# An antibody Fv against a bacterial DUF2203 family protein

The starting design is an antibody Fv that the predictions cannot place reliably on its target, a bacterial DUF2203 family protein. All structures here are computed, and the effects of substitutions are inferred from predicted interfaces, not measured.

Target: MNYQHTIHFTLEAANDKLDNIKADIEEMMNLKRKLDQKGFDVYSHSYLGGSGPNGQGAFPEEMEGLINILRRLNDDGVIVKGIDRGLVDFPHLRNNGEEVYLCWKYGEGDINWWHTIPDGFSGRRNISEL

Starting design: VH: QVQLKESGPGLVAPSQSLSITCTVSGFSLTDYSVNWIRQPPGKGLEWLGMIEWSGGTLYNSALKSRLSITKDNSKSQVFLKMNSLQTDDTARYYCARDPSRLDPSLVFDYWGQGTLVTVSA VL: DIQMTQTTSSLSASLGDRVTISCRASHDVGHFLNWYQQKPDGTLKLLIYYIEYLQSGVPSRFSGSGSGTDYSLTISNLEQEDVATYFCQQSLADPATFGGGTKLEIK

Folding the sequences together gives this model.
């Protein structure tokens, strides 16, 4: 099979992981708010696809903290899709073999949503359809 | 420099459809989401829905069956269509930008001036 | 849906006063609470996002506070240009929902 991800979660494993990373997600959102107040563009960092600090000094402490959190989540197989709202996806294999994302947004309790990889948050479906 | 401006029909008969255009400048619709919000006269604000940078849409479930949001990235235009209008759809209709690049935050940092739509026979 | 309530619909104060506008959520919205100003001509702008952060260009006399279900917008040193209606809005859950607004007038 030609899957996009090497780490896949069952629904139960994703919920357990979520409990373990909630503090990281909260701090991720907190650091983003602080950087926005400073007027800093977080997407300028090379980890997020930017060109780096062209002619600037070192990145602020909040930026390095944010990147460290994103790296830890990525290493665990958790895909951060939205920093501001704490939106994360967990790669999952449906019984029919389709690779999808279990989808969670901060404040939603346990995971109740999924979507196909191209559909994103706005195309998410209730877990009853998984 | 970020600007949004709504253009709509003013007066619409009941049971007809509403079409409003939001023209944006100072940012790209390929980078930012745009939201629609309405305000009946003398009343509060109601979020209607949004279109994401990617073209995905999300609607207020109370109105979802009557709403369609589309866009033309090259013309910098977002379109709201609402079907089966009734008199209680009379409101000022606003478009507003979500400041979060890529993923929506449901914060609305820049608003159009709004366009009044009156639904009356 | 999360209901947002502003129990004070209208408020009068004098220039230079300190004014506090309250907002209550039916559900804990955490930091996902924002404030908007609507001028009498109907124009809207973001004042404060995520409880306490001022949008660019907003005077420092505006501040926000709160947690859980209870939130406040404070205007210190009230000025004539602050005549407006103020709305709270939660951004935690879909649909985004707004308070009923508090109209501020100067005596």
């Amino acid at each position: 099979m030609n899957y996009q991800h090497t780490i896949h979660f069952t629904l139960e494993a994703a919920n357990d992981k979520l409990d373990n990373i909630k503090a990281d997600i909260e701090e991720m959102m907190n650091l983003k708010r602080k950087l926005d107040q400073k007027g800093f563009d977080v997407y300028s960092h090379s980890y997020l696809g930017g060109s780096g600090p062209n002619g600037q000094g070192a990145f602020p402490e909040e930026m390095e903290g944010l990147i460290n959190i994103l790296r830890r989540l990525n290493d665990d197989g958790v895909i951060v899709k939205g920093i501001d709202r704490g939106l994360v996806d967990f790669p999952h294999l449906r019984n029919n073999g389709e690779e999808v994302y279990l989808c969670w947004k901060y404040g939603e309790g346990d995971i109740n949503w999924w979507h196909t990889i191209p559909d994103g948050f706005s195309g998410r479906r209730n877990i009853s359809e998984l | 420099q970020v600007q949004l401006k709504e253009s709509g029909p003013g007066l619409v008969a009941p049971s007809q459809s509403l079409s409003i255009t939001c023209t944006v400048s100072g940012f790209s619709l390929t980078d930012y989401s745009v939201n629609w919000i309405r305000q009946p006269p003398g009343k509060g604000l109601e979020w209607l829905g949004m279109i994401e940078w990617s073209g995905g849409t999300l609607y207020n479930s109370a109105l979802k069956s009557r709403l369609s949001i589309t866009k033309d990235n090259s013309k910098s235009q977002v379109f709201l269509k609402m079907n089966s209008l009734q008199t209680d759809d009379t409101a000022r209709y606003y478009c507003a930008r979500d400041p979060s690049r890529l993923d929506p935050s449901l914060v609305f940092d820049y608003w159009g001036q709004g366009t009044l739509v009156t639904v009356s026979a | 849906d999360i209901q947002m309530t502003q129990t004070t619909s209208s408020l009068s104060a004098s220039l230079g006063d300190r004014v506090t506008i309250s907002c209550r959520a039916s559900h804990d919205v955490g930091h996902f609470l924002n404030w908007y100003q609507q001028k009498p001509d109907g124009t809207l702008k973001l004042l404060i996002y995520y409880i306490e952060y001022l949008q660019s260009g907003v005077p420092s006399r505006f501040s926000g506070s709160g947690s859980g279900t209870d939130y406040s917008l404070t205007i210190s040193n009230l000025e004539q240009e602050d005549v407006a209606t103020y709305f709270c809005q939660q951004s935690l859950a879909d649909p985004a929902t707004f308070g009923g607004g508090t109209k501020l007038e100067i005596k």

Numbering runs sequentially along each chain and follows no antibody scheme.

## CDR-H3 and the adjacent loops

The VH L102Y variant, set against the starting design, is predicted to be a far stronger binder. The new CDR-H3 tyrosine rests against target Tyr43, and this aromatic pairing may help settle the loop in a way leucine cannot. The design becomes the parent sequence.

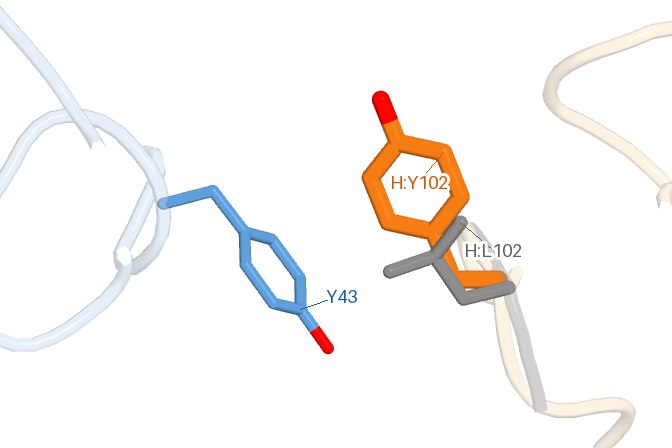
VH L102Y beside target Tyr43, with the old side chain gray, the new one orange and the target blue. Only one of the repeated predictions is pictured each time, with dashes for its possible hydrogen bonds; the text counts only contacts that most of the models share.

The design with VH S54D/D103E and VL D94E gains predicted affinity and becomes the parent. VH Glu103 trades the aspartate's salt bridge with target Arg85 for hydrogen bonds to the target backbone at Ile83 and Asp84, despite the latter's like charge. VL Glu94 in CDR-L3 now pairs with Arg85 and meets target Phe121, while VH Asp54 makes no lasting contact. The glutamates' longer reach may help, but neither is tested alone.

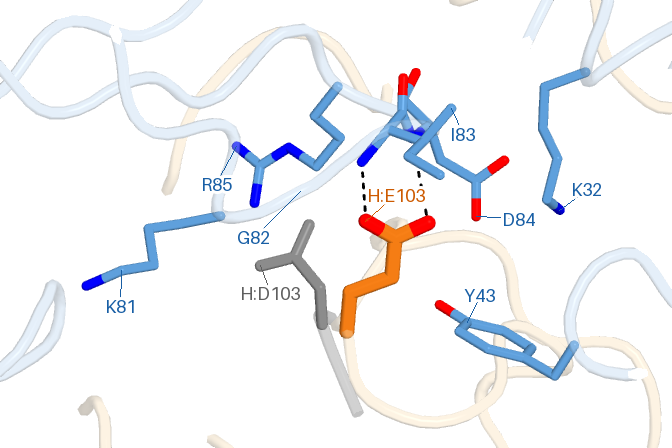
VH D103E with target residues including Gly82, Ile83, Asp84 and Arg85.

Against the target, the VH E52M variant is predicted to perform on par with the parent sequence. In CDR-H2, methionine lies against target Ser122, which glutamate only grazes. The closer contact brings no evident benefit and is not kept.

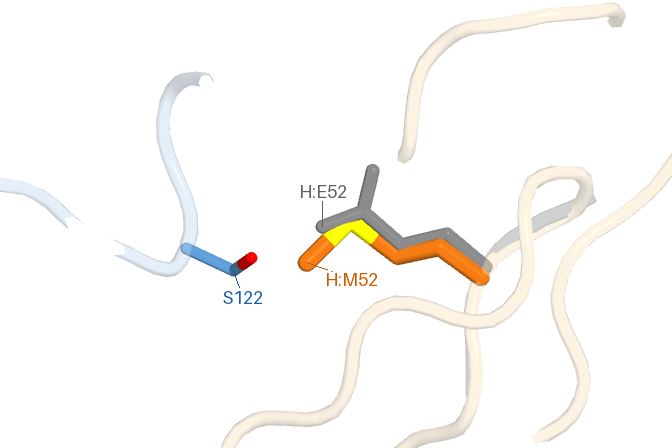
VH E52M beside target Ser122.

VH P99K/R101E with VL E94D is expected to weaken binding greatly, and the design is dropped. It has no reliable placement. In the parent, VH Pro99 makes no lasting contact, but VH Arg101 and VL Glu94 form salt bridges with target Asp41 and Arg85, respectively. Reversing the first charge and shortening the second side chain could disrupt both.

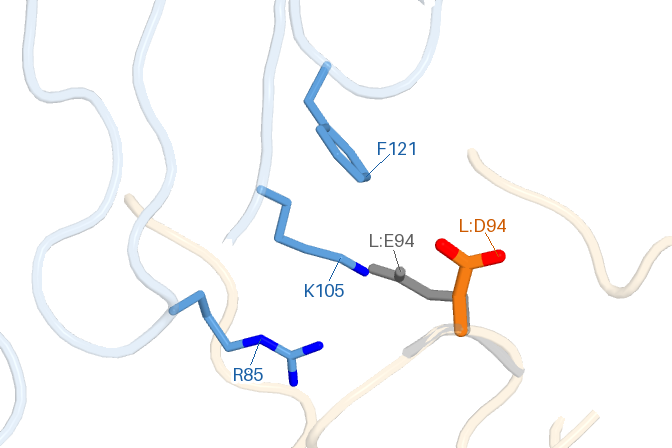
VL E94D with target Arg85, Lys105 and Phe121.

## The VL loops and the edges of the site

With VH E103Q and VL H31W/Y50Q/Y53N in the binder, predicted affinity falls, so the parent stands. VH Gln103 shifts toward target Lys81 and Leu87 and loses the glutamate's backbone hydrogen bonds. Along the target helix, VL Trp31 adds contact with Met29 and Asn30, VL Gln50 stays on Arg33, and VL Asn53 hydrogen-bonds to Gln37 but leaves Arg33. The cost could lie in the lost bonds or the lost tyrosine rings.

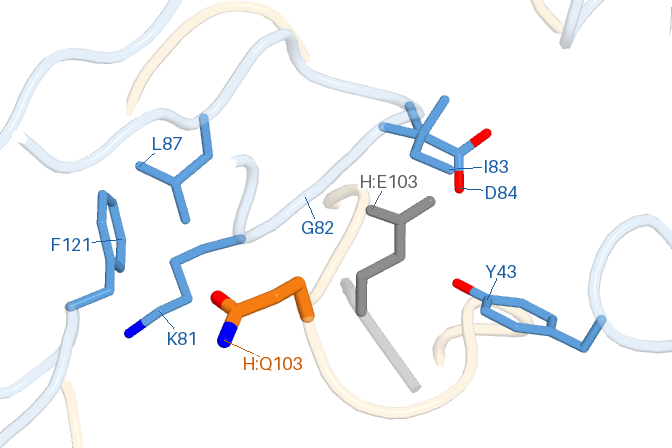
VH E103Q with target residues including Lys81, Gly82, Asp84 and Leu87.

One would expect VH S33G with VL G30K/A93S/E94D to bind more tightly than the parent, and all four substitutions carry forward. VL Lys30 gives CDR-L1 a new contact with target Tyr106. VH Gly33 has no stable partner, VL Ser93 only brushes target Lys105, and VL Asp94 gives up target Arg85 and Phe121. No single substitution can take the credit, but the Glu94 salt bridge appears dispensable here.

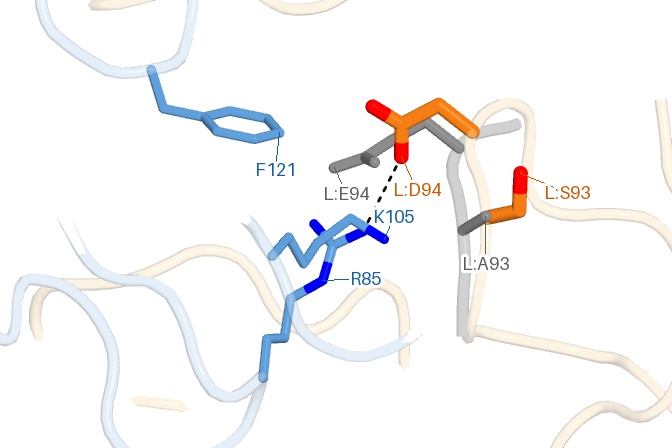
VL A93S/E94D with target Arg85, Lys105 and Phe121.

## CDR-H3 between target Asp41 and Arg85

The VH P104I variant is a weaker binder than the parent in the predictions and is set aside. Isoleucine presses against target Arg85, which proline scarcely reaches, so the contacts do not explain the loss. Proline's rigid ring may support the loop's shape.

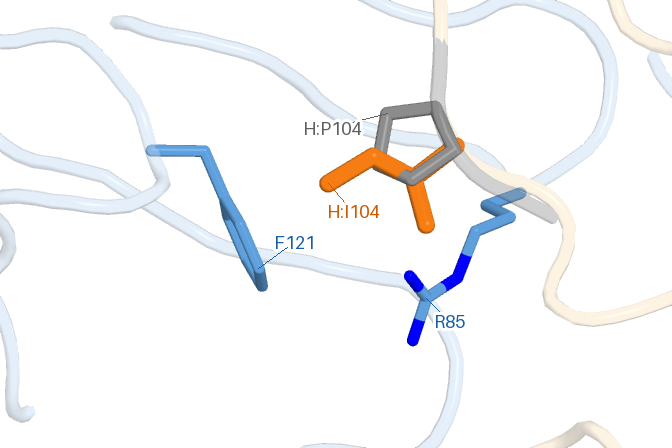
VH P104I with target Arg85 and Phe121.

The design with VH E103R/L106Y and VL S93W loses much of its predicted affinity and is discarded. No dependable arrangement emerges. Arginine cannot accept the hydrogen bonds that VH Glu103 receives from the target backbone at Ile83 through Arg85. The larger rings at VH 106 and VL 93 might also crowd light contacts with target Arg85 and Lys105.

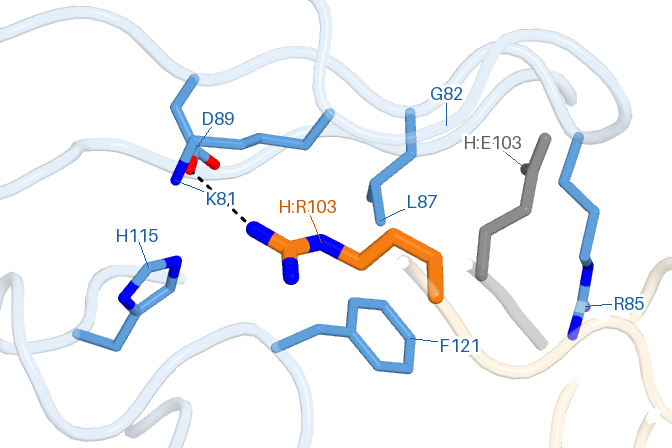
VH E103R with target residues including Lys81, Gly82, Arg85 and Asp89.

The VH R101E variant is computed to perform far worse than the parent and is not retained. Arginine forms a salt bridge with target Asp41 and both packs against and makes a backbone hydrogen bond with target Tyr43. Glutamate keeps none of this, plausibly because Asp41 repels it. This design isolates the importance of VH 101.

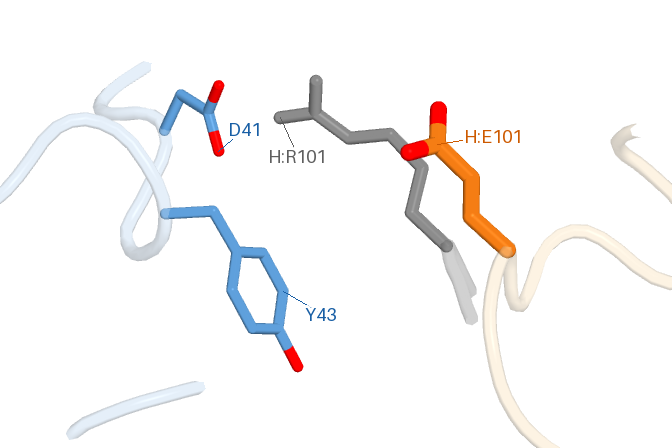
VH R101E with target Asp41 and Tyr43.

VH D31R/R101K/E103D/S105D is expected to weaken binding sharply, leaving the parent unchanged. The Fv's position becomes uncertain. Lys101 and Asp103 preserve charge, but perhaps not the geometry needed at target Asp41 and the Ile83 to Arg85 backbone. The other substitutions may also matter, although the parent's VH Asp31 has no stable contact and VH Ser105 only skims target Arg85.

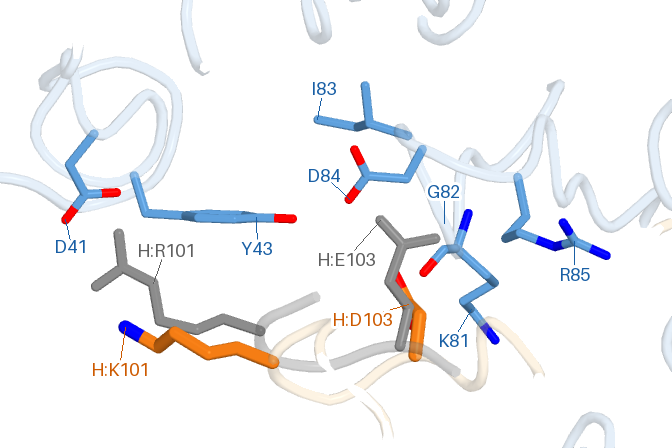
VH R101K/E103D with target residues including Asp41, Tyr43, Asp84 and Arg85.

When VH G56F/T57L/R101Y and VL K30R enter the binder, predicted affinity falls steeply, and none is kept. The design finds no convincing fit. VH Tyr101 cannot form the salt bridge with target Asp41, a likely contributor. Added CDR-H2 bulk near target Ser122 and replacement of the VL lysine on target Tyr106 have unresolved effects.

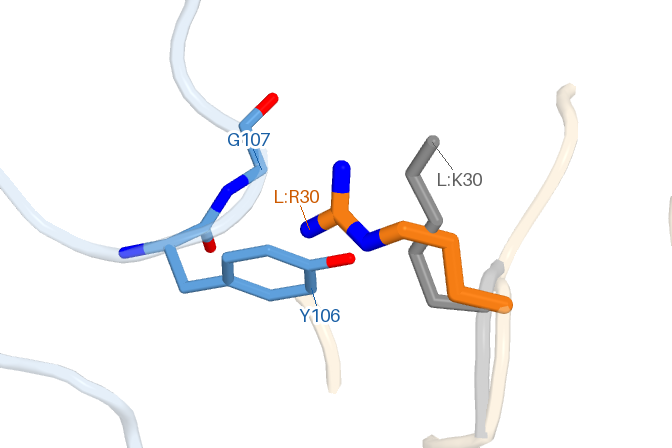
VL K30R, overlaid on the parent's pose, with target Tyr106 and Gly107.

One would expect VH E103D/S105D with VL L92Y to bind far more weakly than the parent, which stays in place. The complex is poorly defined even with VH Arg101 intact. VH Asp103 may fall short of the target backbone, and VH Asp105 adds an acid near the loop bearing target Asp84. VL Tyr92 could disturb the leucine's backbone hydrogen bond with target Lys105.

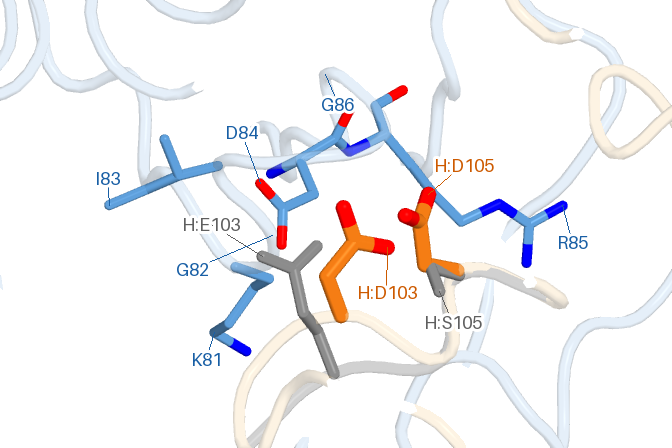
VH E103D/S105D, overlaid on the parent's pose, with target Lys81 through Gly86.

## Around CDR-L2 and CDR-L3

The VL I51T variant is predicted to be about equivalent to the parent and is not adopted. Neither side chain at this CDR-L2 position engages the target consistently. VL Tyr49 and Tyr50 gain hydrogen bonds to the target helix while VL His31 loses one, with no clear net effect.

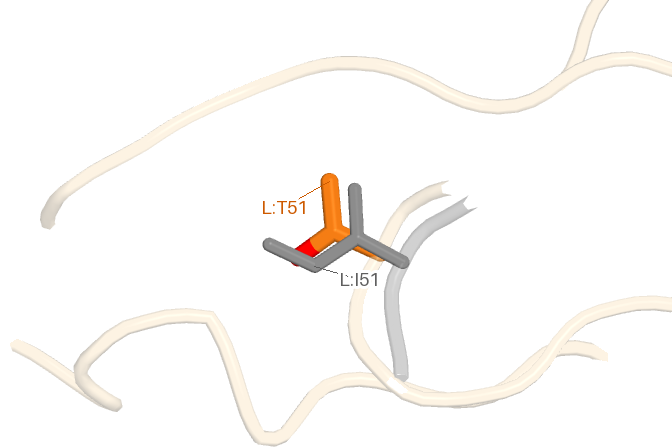
VL I51T, with no target residue near enough to draw.

The design with VH G56Q/R101H and VL K30F/Y50F suffers a large loss of predicted affinity and is dropped. VH Gln56, VL Phe30 and VL Phe50 add packing against target Ser122, Gly107 and Met29, respectively, but VH His101 loses target Asp41 and Tyr43. Given the R101E result, removing the arginine probably outweighs those additions.

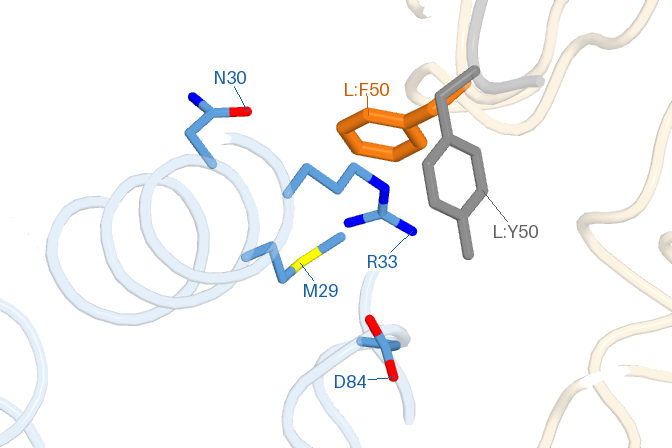
VL Y50F with target Met29, Asn30, Arg33 and Asp84.

In the predictions, the VL P95E variant performs better than the parent and replaces it. Neither residue at this CDR-L3 position holds a target contact, so the benefit is probably indirect. VH Ser105 and VL Ser91 gain backbone hydrogen bonds with target Arg85, and VH Pro104 meets target Phe121, suggesting that the loops adjust.

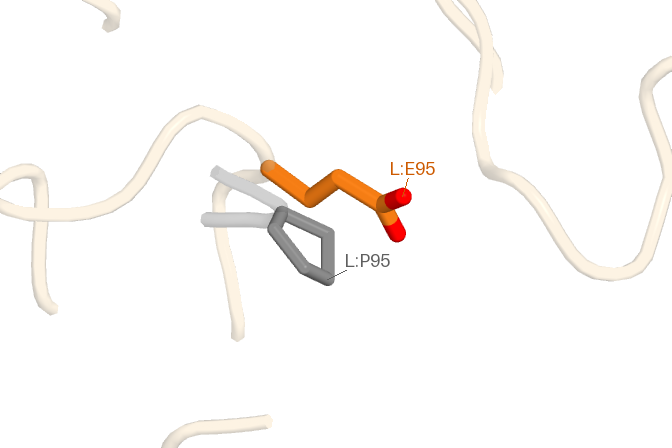
VL P95E, with no target residue within drawing range.

VL L54I is expected to leave binding about as it is. At this CDR-L2 position, a glancing contact with target Gln37 becomes a backbone hydrogen bond without apparent gain, so leucine stays.

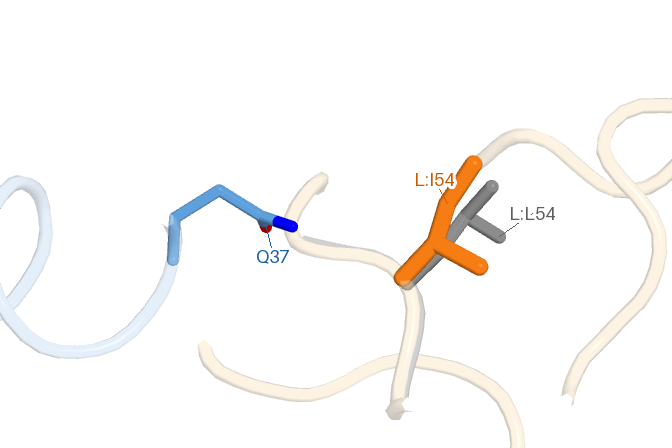
VL L54I beside target Gln37.

## The whole interface

The best design carries VH S33G/S54D/L102Y/D103E and VL G30K/A93S/P95E, with VL 94 back at its original aspartate. It has a confidently modelled interface and is predicted to bind far better than the start.

Final design: VH: QVQLKESGPGLVAPSQSLSITCTVSGFSLTDYGVNWIRQPPGKGLEWLGMIEWDGGTLYNSALKSRLSITKDNSKSQVFLKMNSLQTDDTARYYCARDPSRYEPSLVFDYWGQGTLVTVSA VL: DIQMTQTTSSLSASLGDRVTISCRASHDVKHFLNWYQQKPDGTLKLLIYYIEYLQSGVPSRFSGSGSGTDYSLTISNLEQEDVATYFCQQSLSDEATFGGGTKLEIK

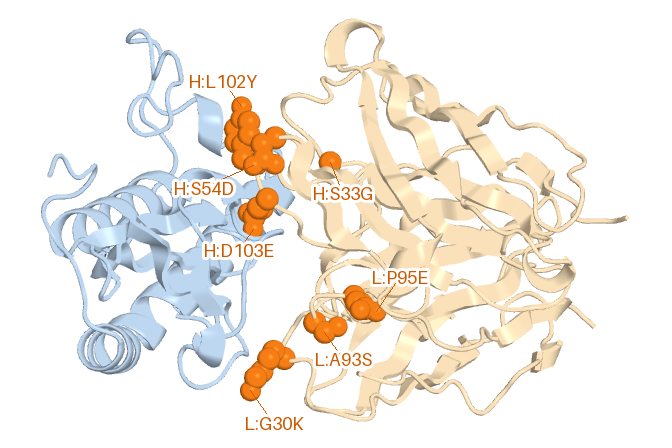
The final complex, with the target pale blue, the binder pale orange and side chains that differ from the start as orange spheres.

The predictions favor an interface built on CDR-H3. They prefer arginine at VH 101 for target Asp41 and Tyr43, tyrosine at VH 102 against Tyr43, glutamate at VH 103 to reach the target backbone at Ile83 through Arg85, and proline at VH 104. Single substitutions support positions 101, 102 and 104, whereas the case for 103 rests on combined changes.

Around this core, the favored design lays VL His31, Tyr49, Tyr50 and Tyr53 along the target helix from Met29 to Gln37, and sets VL Lys30 and Phe32 against target Tyr106. Both CDR3 loops make backbone hydrogen bonds with target Arg85, apparently helped by glutamate at VL 95, while VL Asp94 pairs with target Lys105 and Arg124.

The predictions argue against replacing VH Arg101 or Glu103, since every design that does so fares worse, even when charge is conserved. Aspartate at VH 105 is also suspect, though never tested alone. Extra packing is not sufficient reason to keep a substitution, especially when it costs CDR-H3 its polar contacts or its proline.